Interviewer: Our target is a Leuconostoc helix-turn-helix transcriptional regulator: MSENITLDDIATALNASKKTLNPAFKREYKITITQFIRQTKIDTAKELLIASNLTLLEISNLLSFSTASYFVKTFKEITGITPNHFRQHFFDEELHL

The starting antibody Fv, numbered sequentially along each chain, is: VH: QVQLQESGPGLVKPSETLSLTCTVSGFSVSGRLWHWVRQAPGKGLEWLGVILNFGITEYNTPFTSRLTISVDTSKNQFSLKLSSVTAADTAVYYCARLRLRGETHWGQGTLVTVSS VL: EIVLTQSPDFQSVTPKEKVTITCRASQSSSDGVHWYQQKPDQSPKLLIKHTSKLESGIPSRFSGSGSGTDFTLTINSLEAEDAATYYCQQHYGLSWTFGQGTKLEIK

Predicted structure:
């Protein structure tokens, strides 16, 4: 089973403290590492929604959200629509195959 | 165009580790689900497992103690290792990408024979 | 354990006949079943997703139906090129399960 990805995991892999890593990251990429992790989790959720039949609760657990409700809220905040709506209305049109 | 290609040794000795790589072209391995499936001679398709980024994996129950799937994003590849092989592991091995919404892609398959 | 059981295991068929293959699942799945065709020495090819949705480029003589745990693949007017082994498949979370396969041969 996969493991949670956190700021601590990134800092450890880069041999850097959270304090040092977070400010340098924001200067480079215009967002905090926390925001980057959230974005990356939501991008991963999109694949799970279209490539599996996992429930929202299961996706939330895999991506280490505290609750399914928080996952849904975050997904909608970032993408503009709910995860269920995304799953129902996004078909495979990977035109850049 | 997305293309998948299996590679690795075609002959493996019993008790050793079977190791295969799937090279992906036309598409990034990052953030996507990648599957391994095998087919023993004259037998049906058998799903082995899947990997996603962050080390998220799921393995078919009989293989949980012997199977490892990994991703190398720098080479745009994902890999399979199956330890302690026997003749029962002789099969054609496929890498695959299946989407419930969208296109599916299969590699052409590579035969691995486990023999003394 | 999730099991898909196909029937028949083998069928010898005449061109132009209607062919029916069944798949019984031990559990229902929210996305139904998917059907694959595999010809000798080839990779599997997806024919039908979500029980009845025909994939692009697949001839209309193929159709799928069913619900719950009972599903059917139908070939309405068999052509010689349809000789192959057919598999039903389900998703359960991230896991896949295949039926044992049904081999069709031409008489």
């Amino acid at each position: 089973m996969s493991e949670n990805i956190t700021l601590d995991d990134i800092a450890t892999a880069l041999n850097a403290s959270k304090k040092t890593l977070n400010p340098a990251f924001k200067r480079e990429y215009k967002i905090t590492i926390t925001q980057f992790i959230r974005q990356t989790k939501i991008d991963t959720a999109k694949e799970l929604l279209i490539a599996s039949n996992l429930t929202l609760l299961e996706i939330s657990n895999l991506l280490s959200f505290s609750t399914a409700s928080y996952f849904v809220k975050t997904f909608k905040e970032i993408t503009g629509i709910t995860p269920n709506h995304f799953r129902q209305h996004f078909f495979d049109e990977e035109l850049h195959l | 165009q997305v293309q998948l290609q299996e590679s690795g040794p075609g002959l493996v000795k019993p008790s050793e580790t079977l190791s295969l790589t799937c090279t992906v072209s036309g598409f990034s391995v990052s953030g996507r689900l990648w599957h391994w499936v095998r087919q023993a001679p004259g037998k049906g398709l058998e799903w082995l497992g899947v990997i996603l980024n962050f080390g998220i994996t799921e393995y078919n129950t009989p293989f949980t103690s012997r199977l490892t799937i990994s991703v190398d994003t720098s080479k745009n590849q994902f890999s399979l290792k199956l330890s302690s092989v026997t003749a029962a592991d002789t099969a054609v091995y496929y890498c695959a990408r299946l989407r419930l919404r969208g296109e599916t892609h299969w590699g052409q398959g590579t035969l691995v024979t486990v023999s003394s | 354990e999730i099991v898909l059981t196909q029937s028949p295991d083998f069928q010898s068929v005449t061109p132009k006949e209607k062919v029916t293959i069944t798949c019984r699942a031990s559990q229902s799945s929210s996305d139904g079943v998917h059907w694959y065709q595999q010809k000798p020495d080839q990779s599997p090819k997806l024919l039908i997703k979500h029980t009845s949705k025909l994939e692009s480029g697949i001839p209309s003589r193929f159709s799928g139906s069913g619900s719950g745990t009972d599903f059917t693949l139908t070939i309405n007017s068999l052509e010689a090129e349809d000789a192959a082994t057919y598999y039903c498949q389900q998703h359960y979370g991230l896991s896949w399960t295949f039926g044992q396969g049904t081999k069709l041969e031409i008489k």

How does it sit?

Designer: VH lies along the target helix spanning T40 to A51 and reaches target F90 and F91, while VL meets the target loop at N53 and L54. All structures and outcomes here are computed, with no experiment behind them.

Interviewer: Any binding penalty from N to R at VH position 53?

Designer: None; it's a predicted bonus, and we keep it. Arginine preserves the hydrogen bond to target T44 and also rests against T40, so its longer reach probably helps.

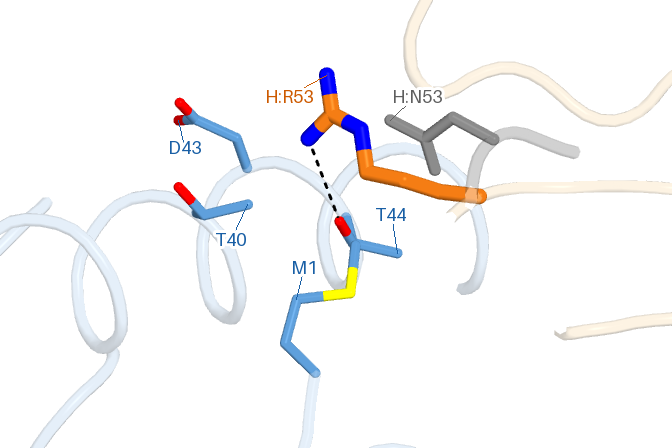
VH N53R near target T40 and T44, with the old side chain gray, the new orange and target residues blue. Dashes in these pictures mark polar contacts in a single prediction; the description keeps to bonds found in a majority of the models.

Interviewer: Would R to G at VH 32, R to S at VH 99 and H to I at VL 91 improve things?

Designer: No, a lateral change is predicted. The pose shifts, and VH 99 loses salt bridges to target D92 and E94. New contacts, including a VL I91 backbone hydrogen bond to target N53, may compensate.

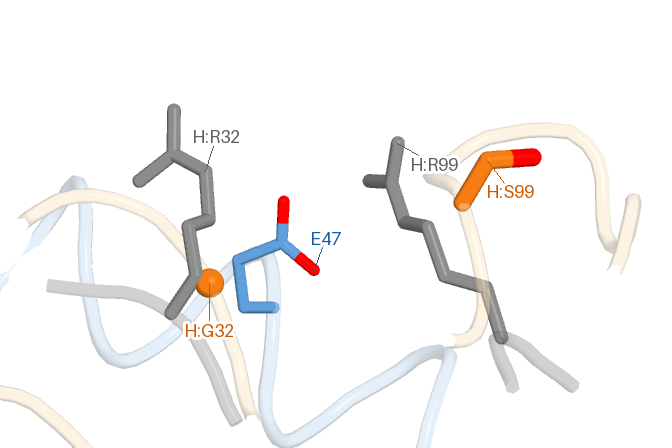
VH R99S and R32G near target E47, with the old binder overlaid on the new pose.

Interviewer: In VH, do F to Y at 27, R to K at 53 and R to S at 101 improve or spoil binding?

Designer: They're expected to spoil it. VH 27 leaves target E94, VH 53 loses its bond to target T44, and VH 101 releases target I50 and R87. Any of these could matter.

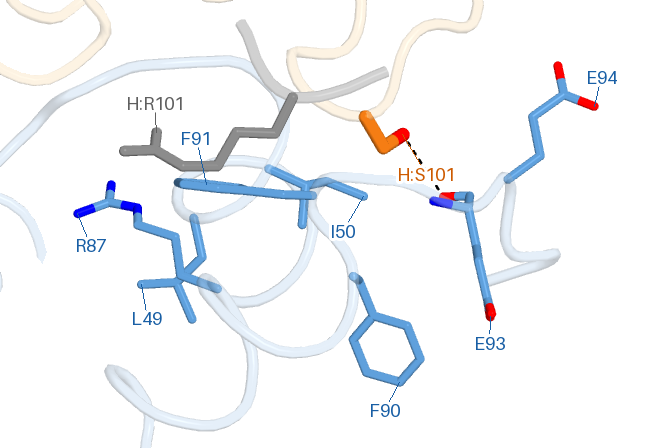
VH R101S near target I50, R87, F90 and F91.

Interviewer: Is the variant with R to N at VH 53 and F to H at VH 54 a poorer binder?

Designer: Yes, poorer in prediction. Both positions give up target T40 and lie by E3 instead, suggesting a weaker hold on the helix.

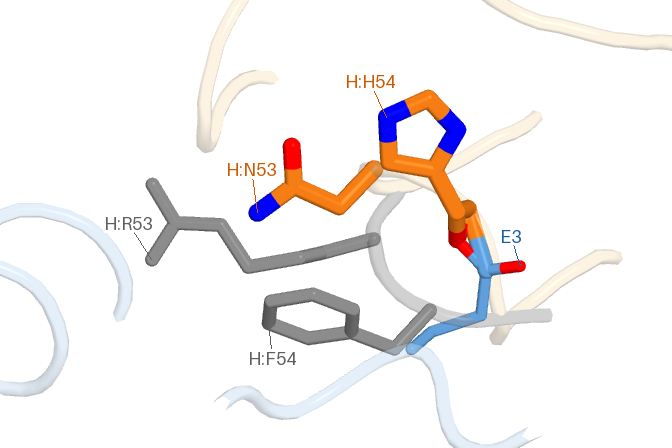
VH F54H and R53N near target E3, with the old binder overlaid on the new pose.

Interviewer: Any penalty from L to Y at VH 100 with H to I at VL 91?

Designer: None; it's a computed gain, and both carry forward. VH Y100 lies against target I50, S52 and N53, taking over the backbone bond to I50 from VH R101. The VL I91 backbone bonds to target N53. Neither mutation can claim the credit alone.

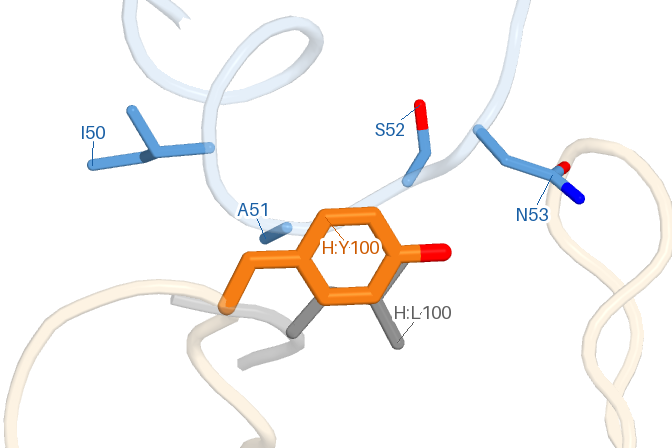
VH L100Y beside target I50 through N53.

Interviewer: Would R to G at VH 32, I back to H at VL 91 and W to L at VL 96 improve on that?

Designer: Yes, a predicted improvement, making this the best design so far. VH 32 loses a salt bridge to target E93, but the pose shifts: VH R99 pairs with target E47, and the VH Y100 backbone bond moves to target A51. VL 96 makes no lasting contact either way. The reseating may explain the gain.

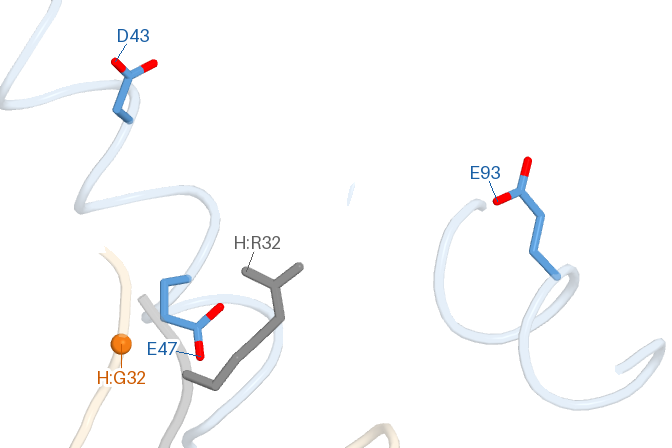
VH R32G near target D43, E47 and E93.

Interviewer: Do R to T at VH 99 and G to L at VH 102 help or spoil binding?

Designer: They spoil it, as modelled. Both new residues touch target I50, but VH 99 loses its salt bridge and VH Y100 releases target A51 through N53. The added nonpolar contact apparently cannot repay that.

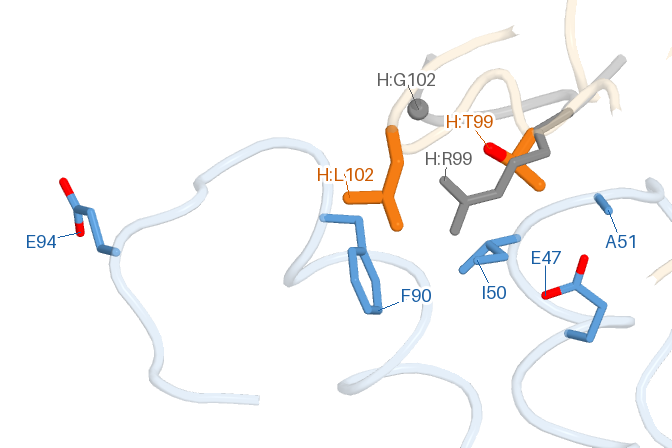
VH R99T and G102L near target E47, I50 and F90.

Interviewer: Do G to M at VH 102 and H to S at VL 91 make a poorer binder?

Designer: No, a predicted equivalent. Methionine settles against target I50 and F90, perhaps offsetting the lost VH Y100 backbone bond. VL 91 still bonds to target N53 through its backbone, which needs no histidine ring.

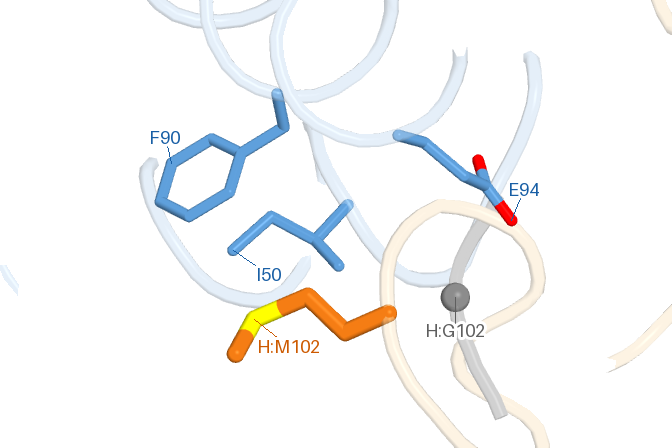
VH G102M near target I50, F90 and E94.

Interviewer: Any penalty this round from L to W at VH 98, H to Y at VL 91 and G to L at VL 93?

Designer: Yes, a predicted penalty. The bulkier VL residues press against the target loop, but both lose their backbone bonds to target N53, a plausible cause. VH 98 still only grazes target A51.

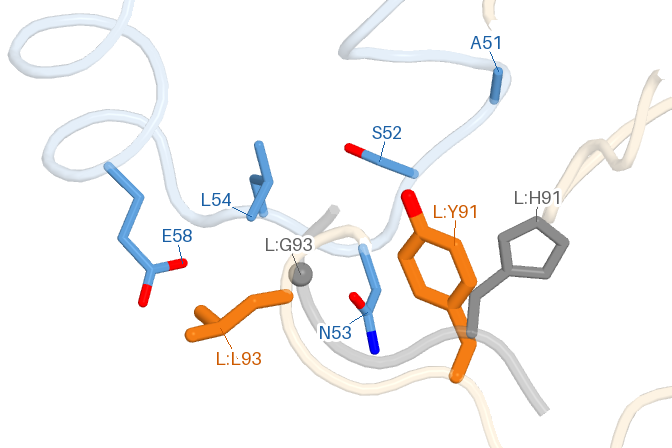
VL H91Y and G93L near target S52, N53 and L54.

Interviewer: Would R to Y at VH 97 and R to H at VH 101 beat the best design so far?

Designer: No, the computed result is level. VH 97 loses its salt bridge to target E47. Possibly balancing that, VH H101 keeps the backbone bond to target I50, bonds to E94 and removes the like-charge encounter with target R87.

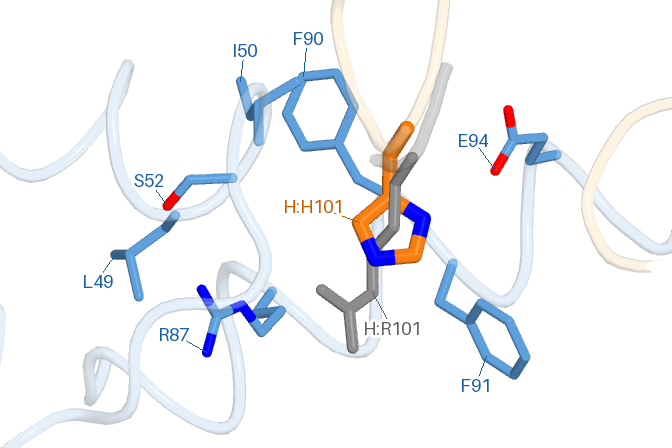
VH R101H near target I50, R87, F91 and E94.

Interviewer: Does Y to F at VH 100 improve or spoil binding?

Designer: Neither, by prediction. Phenylalanine makes the same contacts with target A51, S52 and N53, so the hydroxyl seems dispensable.

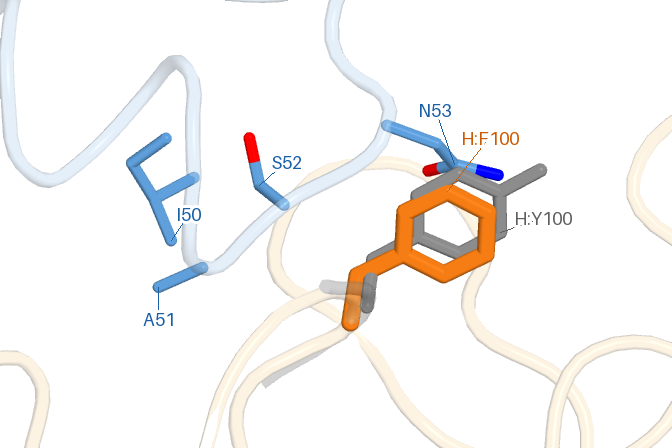
VH Y100F beside target I50 through N53.

Interviewer: Is binding poorer with S to G at VH 30, F to M at VH 54 and D to E at VL 31?

Designer: Yes, it's expected to be. Methionine retains most of the ring's contacts, but neighboring VH R53 loses target T40 and T44. VL E31 also loses target N53, despite keeping its charge. VH 30 stays outside the interface.

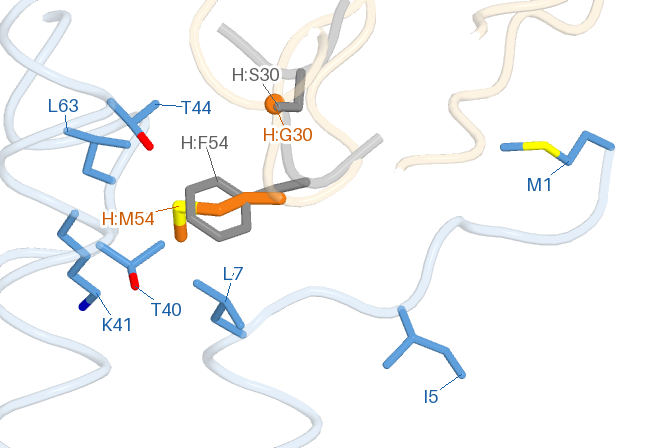
VH F54M and S30G, with target T40, K41, T44 and L63.

Interviewer: Any penalty from Y to N at VH 100, G to Y at VH 102 and Y to H at VL 92?

Designer: None predicted, and no bonus either. VH 100 and 101 lose their backbone bonds, while VH Y102 meets target F90 and the VH L33 backbone bonds to target E47, perhaps an even trade. VL 92 remains peripheral.

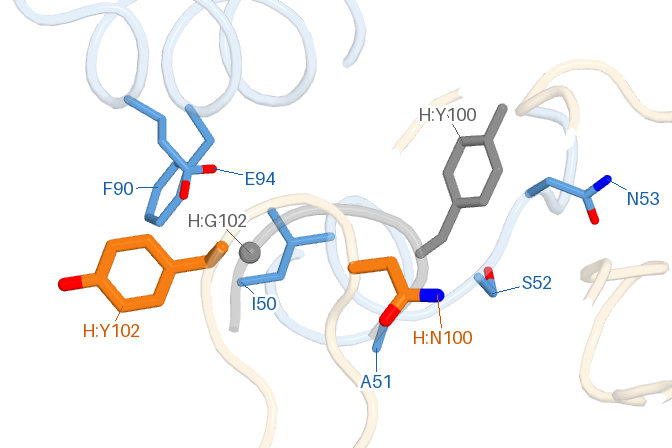
VH Y100N and G102Y near target I50, N53 and F90.

Interviewer: Would R to K at VH 101 and K to R at VL 53 be an improvement?

Designer: No, a sideways move in the predictions. VH K101 preserves the contacts with target I50, F90 and F91, as suits another long side chain. VL R53 adds a salt bridge to target E94 without evident benefit.

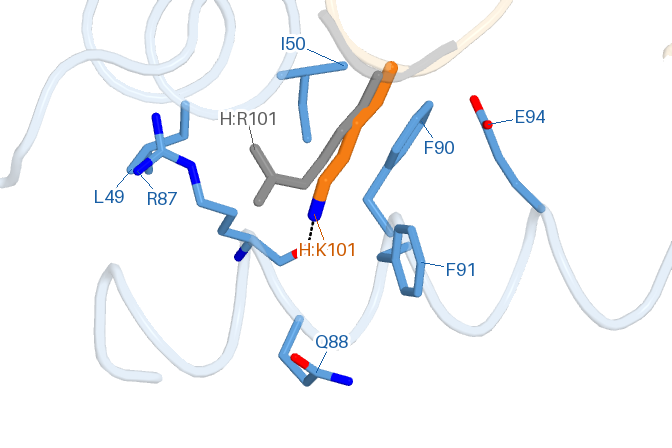
VH R101K near target I50, R87, F90 and F91.

Interviewer: Does R to G at VH 53 help or spoil binding?

Designer: It's predicted to spoil it. With no side chain, this position loses target T40 and T44, supporting the idea that reach matters here.

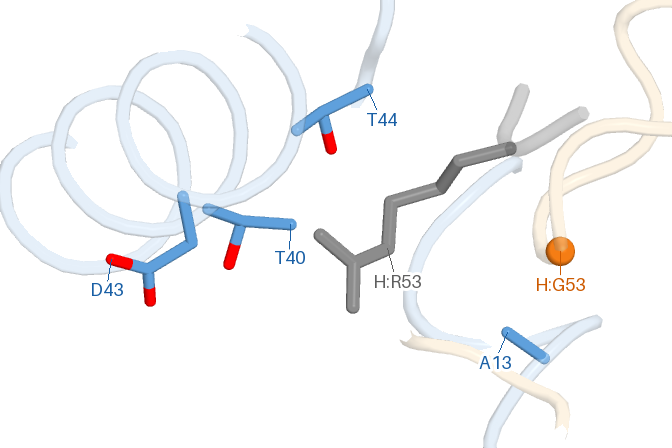
VH R53G near target T40, D43 and T44.

Interviewer: Do I to Y at VH 56 and D to E at VL 31 give a poorer binder?

Designer: Yes, poorer as modelled. Tyrosine keeps target L62 and adds M1 and S2, but VL 31 again loses its bond to target N53. Glutamate may be too long there, though it is never tested alone.

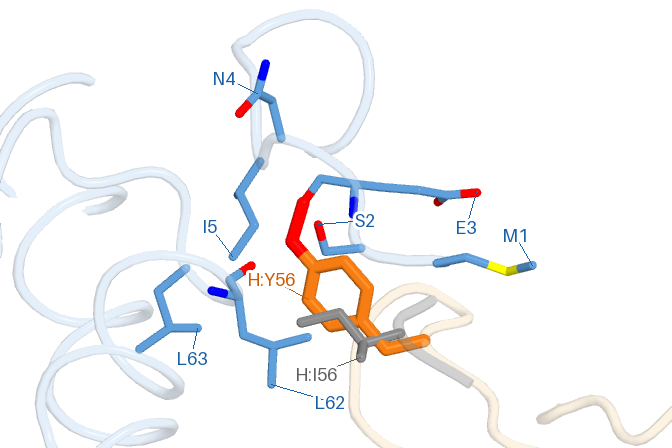
VH I56Y near target M1, S2 and L62.

Interviewer: Which design comes out on top?

Designer: The one from round six, predicted to be far better than the start. It carries VH G32, R53 and Y100 with VL L96: VH: QVQLQESGPGLVKPSETLSLTCTVSGFSVSGGLWHWVRQAPGKGLEWLGVILRFGITEYNTPFTSRLTISVDTSKNQFSLKLSSVTAADTAVYYCARLRYRGETHWGQGTLVTVSS VL: EIVLTQSPDFQSVTPKEKVTITCRASQSSSDGVHWYQQKPDQSPKLLIKHTSKLESGIPSRFSGSGSGTDFTLTINSLEAEDAATYYCQQHYGLSLTFGQGTKLEIK

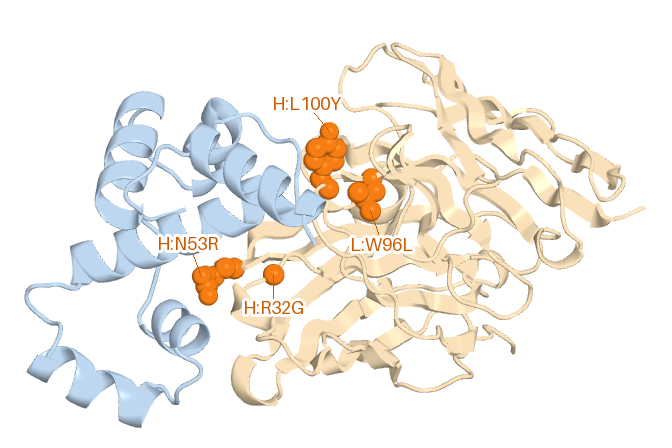
The final complex, with the target pale blue, the binder pale orange and side chains that differ from the start as orange spheres.

Interviewer: What does this target want from a binder?

Designer: Along the helix, the predictions favor arginine at VH 53 reaching target T40 and T44, with hydrophobic VH L33, L52, F54 and I56 covering the patch around target L48, L62 and L63. VH R97 and R99 pair with target E47, though the former appears replaceable.

At target I50 through N53, they favor backbone hydrogen bonds. Either tyrosine or phenylalanine suits VH 100, and arginine, lysine or histidine at VH 101 can lie against target I50 and F91. VL D31 and the backbones of VL 91 and 93 hold target N53.

They argue against glycine at VH 53. Less certainly, because the mutations come in groups, they disfavor replacing VH F54, serine at VH 101, glutamate at VL 31 and added bulk at VL 91 and 93 together.